# Reading a nanobody interface, one mutation at a time

The surface this nanobody covers has an oily pocket, an acidic stretch beside it, and loops on its flanks. It belongs to a protein annotated as a glutathione peroxidase from Roseateles, and the sequence used here may be just one domain. All structures and binding effects below are computational predictions, with no experimental measurements behind them.

The target sequence: MTETARPELPDHLSVDPRSPHHVAAIFEHEIGIRFNGKDRMDVEEYCISEGWIKVPAGRTLDRKGQPLMIKLKGKVEAYYK

The starting nanobody, 124 residues long: QVQLQESGGGLVQAGGSLRLSCAASGRTSGIYTVGWFRQAPGKEREFVAAIRFGFGSTYDADSVKGRFAISRDNAKNTVYLQMNSLKPEDTAVYYCAAGEGGRPWWLTNYYDYWGQGTQVTVSS

Predicted complex (target, then binder):
């Protein structure tokens, strides 16, 4: 059987399984996110081409009862750990 | 069906360390978050820490920030809570819980599976 190659990390990726940007096969691997040159430990979604990450706003809920996310603009790098 | 088993609790002196383990068994597909909660006698169960699968994001309660660290060994289906600089106020039963992604990880009612709890007692 061929060894599974790690898929190329997409431009846009979300950990939320309900998101259209969720790719389950990628999450079989551990993925790191760098934002403006520093690793972040609170990322829930990224887009490299648009240059942003989404991180939770503390313990705040949105109107739908989900964690409220803040979009931070900057340089995004994703990598397999 | 997922089953969670905590271990690593015990009696420790203030300033000491313990590492709690949460081993998952069963069908773990769809589990994206593991959290630790604690409950002292006469108090409500409170959030301690959570790890979100995927990017490995971690979140800590302010009361334990800098002292506790949550981590995951995906190969062993196990999540750990490293507890350093323990204080008598950390005395509680510690529970691990597992749930789906996209949910508020600090709220107990969003976790689908719970362990039986492990006692941590910190003496002065």

Residues are numbered sequentially along each chain, with no antibody numbering scheme.

At the start, the binder's CDR2 loop places Phe55 in a pocket formed by target Leu13, Val15, Phe27, Ile31, Ile33, Val43, Glu44 and Tyr46. Binder Arg52, Ser57, Thr58 and Tyr59 make polar contacts along the target's Met41 to Glu44 stretch. In CDR3, Pro104, Trp105 and Trp106 rest against the target region running from Pro56 to Pro67.

Each trial mutates the best design so far, which we call the baseline, and is compared with it.

## Trial 1: Phe55Tyr

The Phe55Tyr variant is thought to leave this binder less able to bind the target. Tyrosine keeps phenylalanine's pocket contacts and adds a hydrogen bond to the backbone of target Leu13, while binder Phe47 picks up target Arg59. On contacts alone, that looks like a gain. A plausible inference is that burying a hydroxyl among oily side chains costs more than the new bond repays.

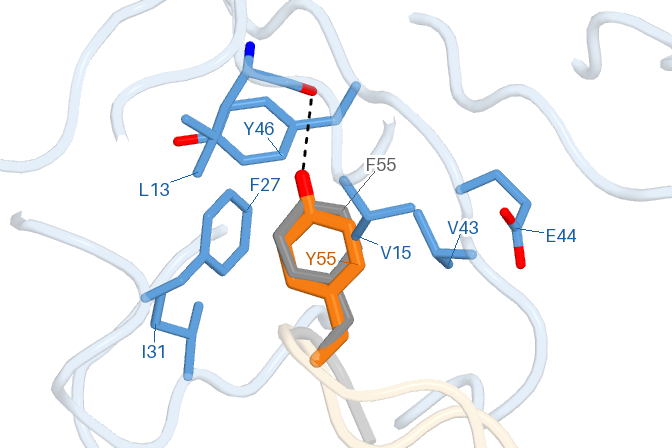
Phe55Tyr among target Leu13, Val15, Phe27 and Tyr46, with the old side chain gray, the new one orange and target residues blue. These views use one predicted model apiece and draw its polar contacts as dashes; a bond that most other predictions lack is treated as absent in the text.

## Trial 2: Tyr59Arg and Arg103Lys

In terms of binding the target, Tyr59Arg with Arg103Lys presumably makes the binder inferior to the baseline. Binder Tyr59 lies against target Asp42 and Pro56 and hydrogen bonds to Glu44 and the Asp42 backbone. Arginine forms a salt bridge with Glu44 and keeps Pro56, but lets go of Asp42. Binder Trp106 also loses target Thr60.

In CDR3, position 103 only grazes target Gln66 and Pro67 with either side chain. The visible changes center on position 59, but this trial cannot separate the two mutations.

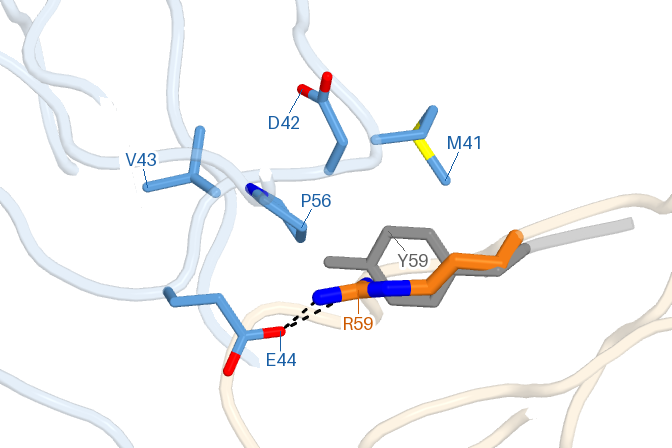
Tyr59Arg beside target Asp42, Glu44 and Pro56.

## Trial 3: Ser57Arg

Ser57Arg leaves the binder's predicted hold on the target far looser than the baseline's. The serine sits against target Asp42 and hydrogen bonds to the backbone of Val43. Arginine might seem a natural partner for this acidic stretch, but the variant cannot be placed reliably, so there are no new contacts to read. Perhaps it cannot reproduce serine's close fit to the backbone.

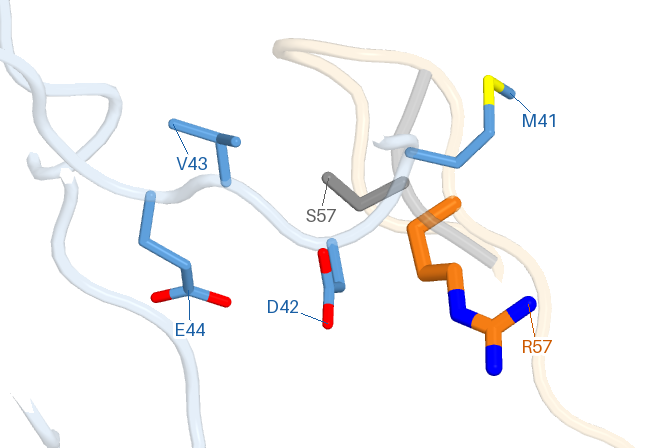
Ser57Arg near target Met41, Asp42, Val43 and Glu44.

## Trial 4: Ser57Trp and Gly102Leu

Together, Ser57Trp and Gly102Leu are expected to reduce binding relative to the baseline. Tryptophan spreads over target Met41, Asp42 and Glu44 but gives up serine's bond to Val43. Binder Thr58 loses its backbone bond to target Met41, and binder Tyr59 comes away from Asp42.

In CDR3, Leu102 touches target Val15 and Asp16, whereas glycine made a backbone hydrogen bond to target Arg18. Both sites trade hydrogen bonds for bulk, and either could be responsible.

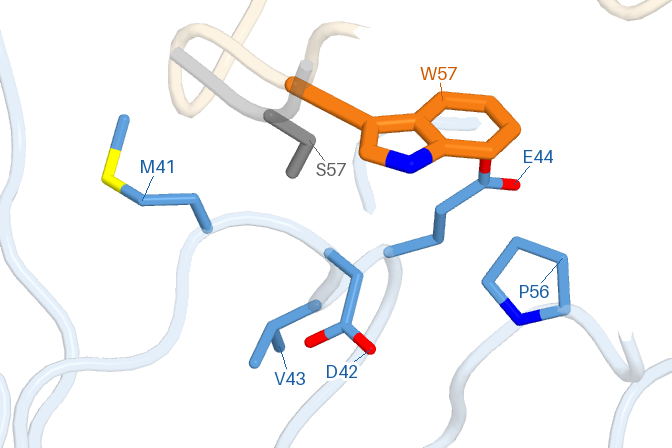
Ser57Trp with target Met41 through Glu44 and Pro56.

## Trial 5: Phe55His

The Phe55His variant is thought to be far less able to bind the target. Phenylalanine fills the pocket, while the histidine version has no dependable modelled position. Histidine is also a flat ring, but it is smaller and carries nitrogens that need hydrogen bond partners. An oily lining probably serves them poorly.

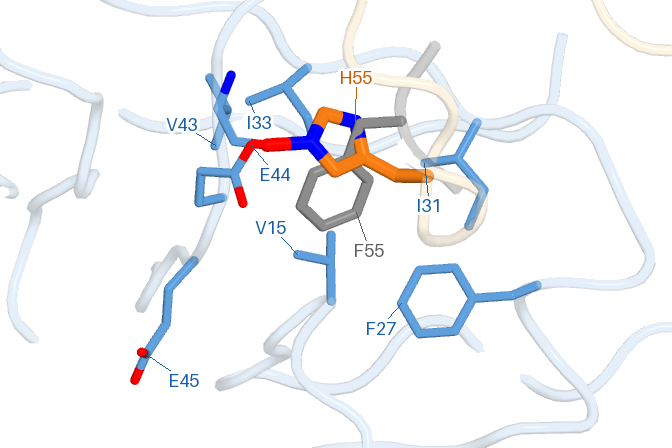
Phe55His among target Val15, Phe27, Ile31, Ile33 and Val43.

## Trial 6: Tyr59Arg

For target binding, Tyr59Arg alone presumably makes the binder inferior to the baseline. This time arginine stays against both target Asp42 and Pro56 and again pairs with Glu44. It still lacks tyrosine's hydrogen bond to the Asp42 backbone, and binder Trp106 again loses target Thr60.

This mutation is therefore enough to lower the prediction without Arg103Lys. A salt bridge from a flexible side chain apparently cannot replace a rigid ring that both packs and hydrogen bonds.

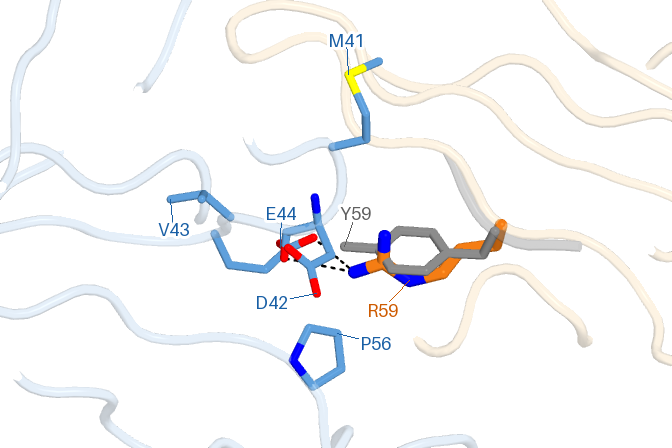
Tyr59Arg alongside target Asp42, Val43, Glu44 and Pro56.

## Trial 7: Phe55Asn

Phe55Asn leaves the computed grip on the target much looser. The ring's broad contact with the pocket gives way to a complex too uncertain to interpret. Asparagine is short and polar, so it would probably leave space unfilled while paying to shed its water.

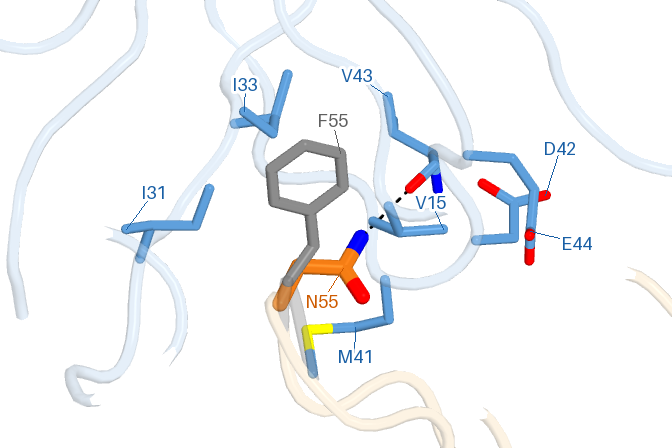
Phe55Asn near target Val15, Ile31, Ile33 and Val43.

## Trial 8: Trp105Phe

What Trp105Phe does to predicted binding is reduce it. This CDR3 tryptophan leans on target Pro56 and Pro67, and proline rings make good partners for aromatic faces. With phenylalanine, no trustworthy arrangement emerges. The smaller ring may cover too little of this surface, though contacts cannot confirm that.

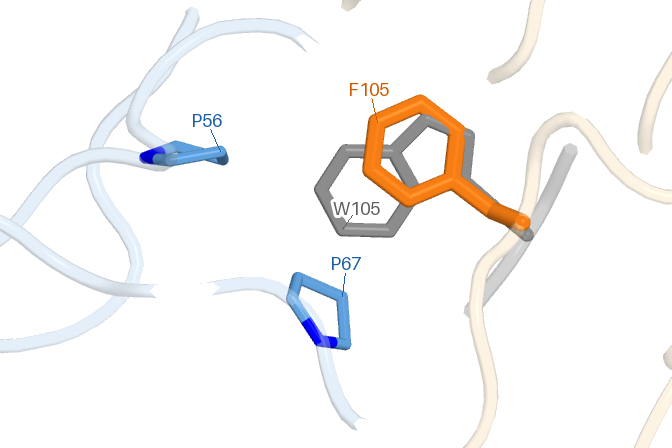
Trp105Phe with target Pro56 and Pro67.

## Trial 9: Trp106Gln

The Trp106Gln variant is thought to leave the binder less able to engage the target. Tryptophan lies across the target loop at Arg59, Thr60, Leu61 and Pro67, whereas glutamine only brushes Arg59 and Leu61. Nearby, binder Pro104 swaps target Leu61 for Gln66. The loop seems to need a broad, largely nonpolar face, which a slim amide cannot supply.

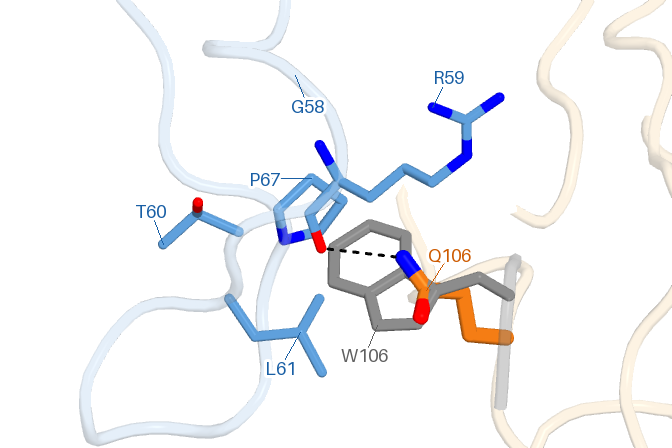
Trp106Gln beside target Arg59, Thr60, Leu61 and Pro67.

## Trial 10: Glu100Asp

In terms of binding, Glu100Asp presumably makes the binder superior to the baseline. The CDR3 glutamate has no consistent contact with the target, while aspartate forms a salt bridge with target Arg18. The charge is unchanged, so the shorter side chain may simply sit better here, although one modelled bridge is thin evidence for a cause. Asp100 joins the baseline.

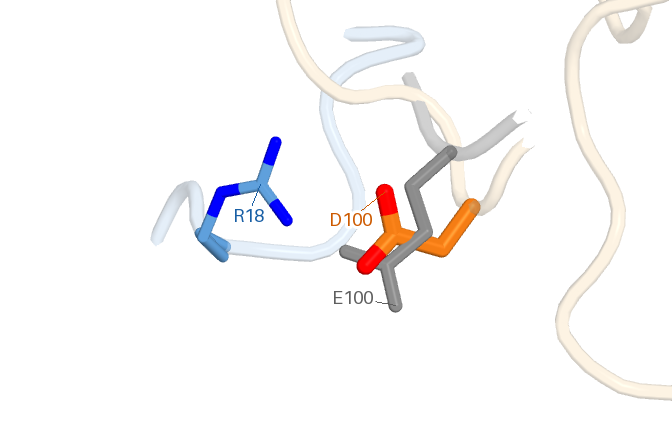
Glu100Asp and target Arg18.

## Trial 11: Tyr59Arg and Tyr110Thr

Tyr59Arg with Tyr110Thr leaves the predicted hold looser than the new baseline's. Binder Arg59 pairs with target Glu44 but loses tyrosine's contacts with Asp42 and Pro56. In CDR3, Thr110 drops the faint touch that tyrosine had on target Gly65, and binder Trp105 loses a contact it has with target Glu44 in this baseline. Since Tyr59Arg is unfavorable alone, we learn little about position 110.

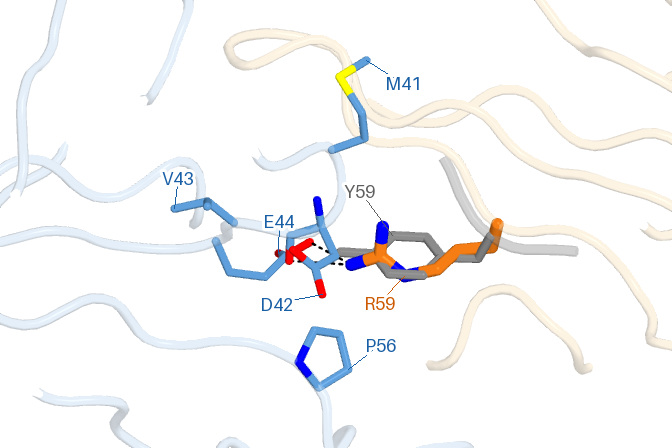
Tyr59Arg next to target Met41 through Glu44 and Pro56.

## Trial 12: Ile31Thr

Relative to the baseline, Ile31Thr is expected to improve binding. The binder's isoleucine, in CDR1, makes no lasting target contact. Threonine settles against target His22 and the helix residue Phe27, while neighboring binder Tyr32 releases target Pro17.

Threonine is branched like isoleucine but smaller and more polar, which may let CDR1 approach the pocket's rim more closely. The baseline now carries Thr31 and Asp100.

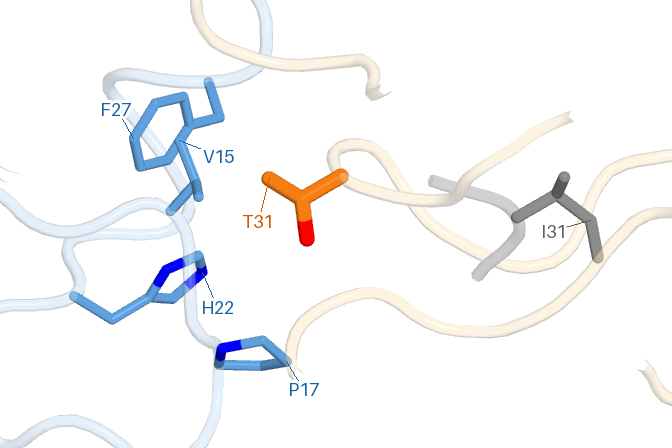
Ile31Thr near target Val15, Pro17, His22 and Phe27, with the old binder laid onto the new pose.

## Trial 13: Pro104Tyr

The Pro104Tyr variant is thought to be much less able to bind the target. This CDR3 proline nestles against target Leu61 and Pro67. Tyrosine leaves Leu61, lies along Gly65, Gln66 and Pro67, and hydrogen bonds to the Gly65 backbone. Binder Arg103 gains contacts too, including a salt bridge with target Asp16.

However, binder Trp105 loses target Glu44 and Pro67, and Trp106 loses Thr60. Proline restricts backbone shape, so it probably helps present both tryptophans, a role the new contacts do not replace.

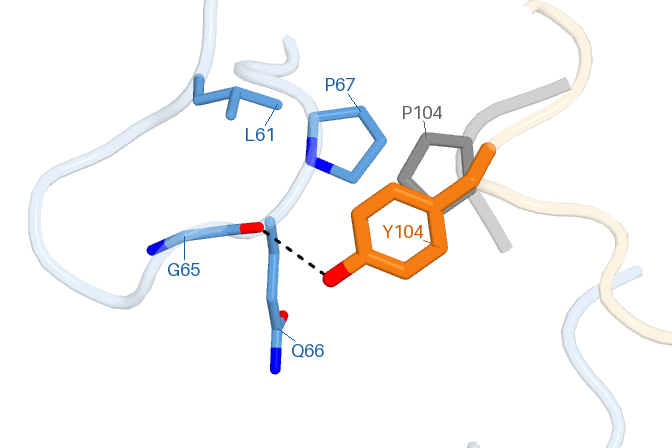
Pro104Tyr with target Leu61, Gly65, Gln66 and Pro67.

## Trial 14: Arg52Gly

For binding, Arg52Gly presumably makes the binder far inferior to the baseline. The CDR2 arginine rests against target Glu44 and forms a salt bridge with it, and glycine offers no substitute. Binder Thr31 also loses target His22 and Phe27, and binder Tyr59 loses its bond to the Asp42 backbone. Those wider losses suggest that the arginine helps position the binder, though glycine's flexibility could contribute.

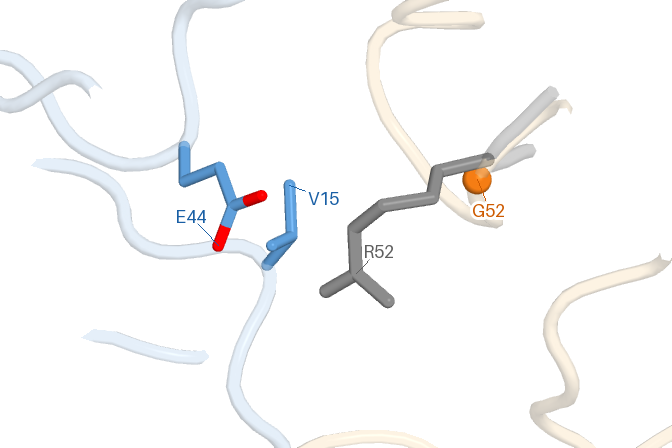
Arg52Gly near target Val15 and Glu44.

## Trial 15: Phe55Gln

Phe55Gln leaves the modelled hold on the target far looser. Of phenylalanine's pocket partners, glutamine retains only Ile33 and Val43. It now touches target Met41 and hydrogen bonds to the backbones of Arg40 and Val43, while its own backbone bonds to Lys81.

Binder Tyr32 takes over target His22 and Phe27 from Thr31, and binder Ser57 no longer rests on Asp42. The amide appears to seek polar partners, leaving most of the pocket empty.

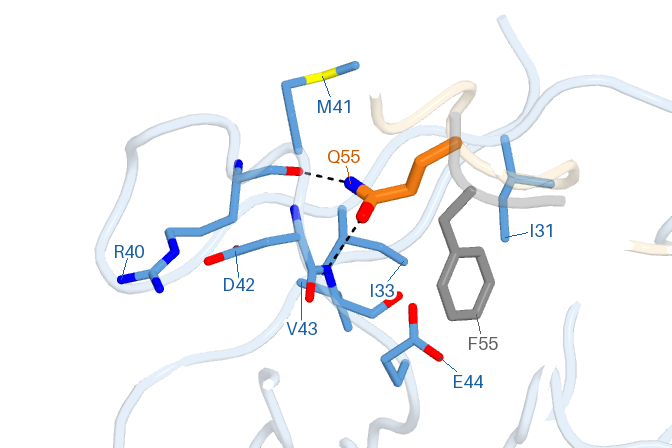
Phe55Gln among target Ile33, Arg40, Met41 and Val43.

## Trial 16: Ser57Phe

What Ser57Phe does to computed binding is reduce it. The ring covers target Met41, Asp42 and Val43 but cannot make serine's hydrogen bond. As in the variant containing Trp57, binder Thr58 and Tyr59 lose their bonds to the target backbone.

Binder Arg52 shifts its packing from target Glu44 to Val15, Leu107 reaches target Leu61, and Asp100 regains a bridge to target Arg18 that has lapsed in this baseline. These gains apparently do not make up for the disturbed CDR2 bonds.

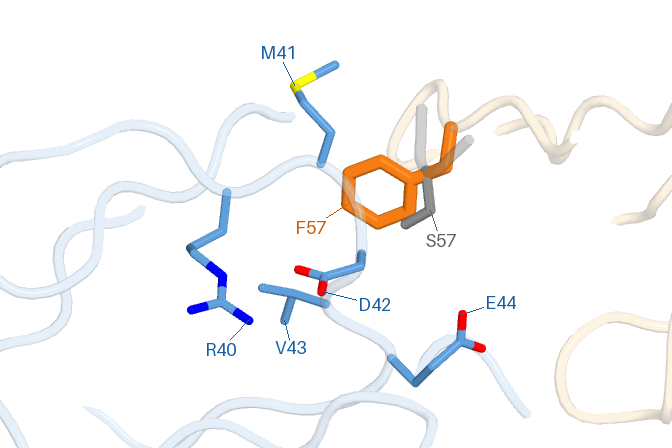
Ser57Phe along target Arg40 through Glu44.

## Trial 17: Phe55Leu

The Phe55Leu variant is thought to leave the binder less able to bind. Leucine keeps all of phenylalanine's pocket partners except target Leu13. Binder Ser57 gains a hydrogen bond to target Glu44, while Trp106 loses target Thr60.

The drop is milder than with histidine, asparagine or glutamine. The pocket thus seems to favor a large nonpolar group, with leucine a little short and tyrosine burdened by its hydroxyl.

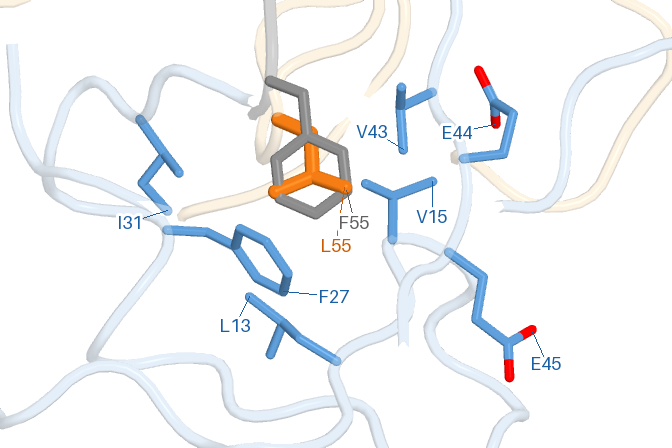
Phe55Leu among target Leu13, Val15, Phe27, Ile31 and Val43.

## Trial 18: Ser57Thr

In terms of binding, Ser57Thr presumably makes the binder far inferior to the baseline. Threonine keeps serine's contact with target Asp42 and its bond to the Val43 backbone, and adds Met41. Yet binder Tyr59 loses both its packing and its hydrogen bond at Asp42, and Trp105 loses target Glu44.

The extra methyl may upset a close fit. The contacts do not explain why it costs more than a whole phenyl ring, and size alone cannot be the answer.

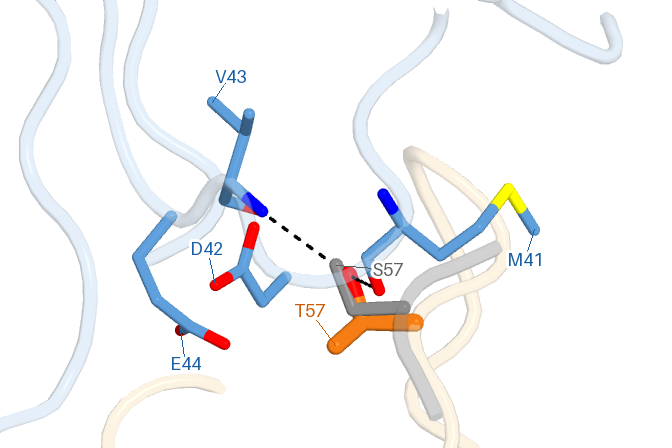
Ser57Thr beside target Met41, Asp42, Val43 and Glu44.

## Trial 19: Asp100Gln and Leu107Ile

Asp100Gln with Leu107Ile leaves the predicted hold tighter than the baseline's. Both sit in CDR3. Neither aspartate nor glutamine at 100 contacts the target consistently here, so the earlier bridge to target Arg18 looks dispensable.

Leu107 also lacks a stable contact, whereas isoleucine packs against target Leu61, extending the nonpolar patch beside binder Trp106. That is an attractive explanation, but neither mutation is tested alone. Both are carried forward.

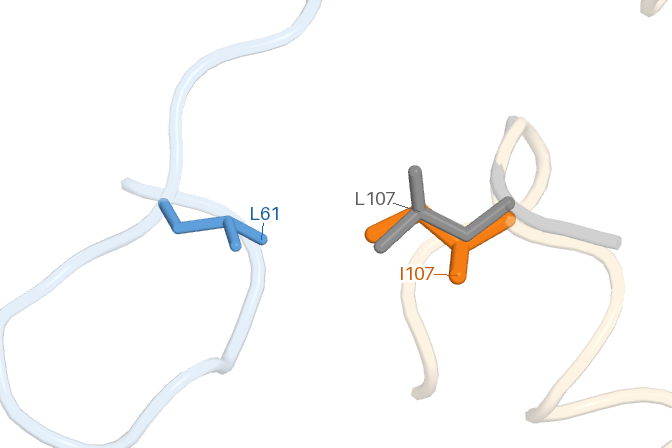
Leu107Ile and target Leu61.

## The overall best design

The best design is the one from trial 19, and it is predicted to bind far better than the start. Its net mutations are Ile31Thr, Glu100Gln and Leu107Ile.

The final sequence: QVQLQESGGGLVQAGGSLRLSCAASGRTSGTYTVGWFRQAPGKEREFVAAIRFGFGSTYDADSVKGRFAISRDNAKNTVYLQMNSLKPEDTAVYYCAAGQGGRPWWITNYYDYWGQGTQVTVSS

Its interface is modelled with confidence and keeps the original CDR2 contacts. Binder Thr31 touches target Val15, His22 and Phe27 and hydrogen bonds to the Val15 backbone. Binder Gly54 and Tyr110 bond to the backbones of target Ile31 and Gly65, respectively, and framework Arg72 pairs with target Glu30. One possible strain is that binder Arg103 lies close to the like-charged target Arg18.

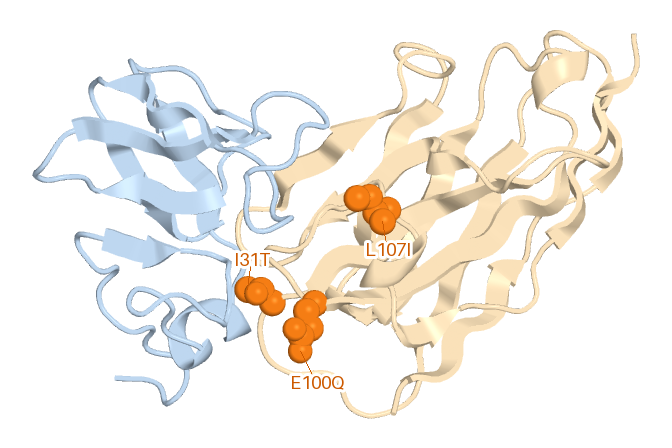
The final complex, with the target pale blue, the binder pale orange and side chains that differ from the start shown as orange spheres.

## What this target wants from a binder

The predictions favor a large, nonpolar ring in the pocket, with phenylalanine the best residue tried at binder position 55. Along the target's Met41 to Glu44 stretch, they favor arginine at 52 for the salt bridge, serine at 57 for a close fit to the backbone, and tyrosine at 59 for combined packing and hydrogen bonding. Against the target's Pro56 to Pro67 region, they favor proline at 104 followed by tryptophans at 105 and 106.

The predicted gains come at positions that initially make no consistent contact: a small threonine at 31, and aspartate at 100 or the pairing of Gln100 with Ile107. The changes to avoid, by these predictions, are polar groups in the pocket, larger side chains at 57, smaller ones at 52, 105 or 106, and arginine at 57 or 59 despite the acidic surroundings. A new contact seldom pays here when it displaces an existing one.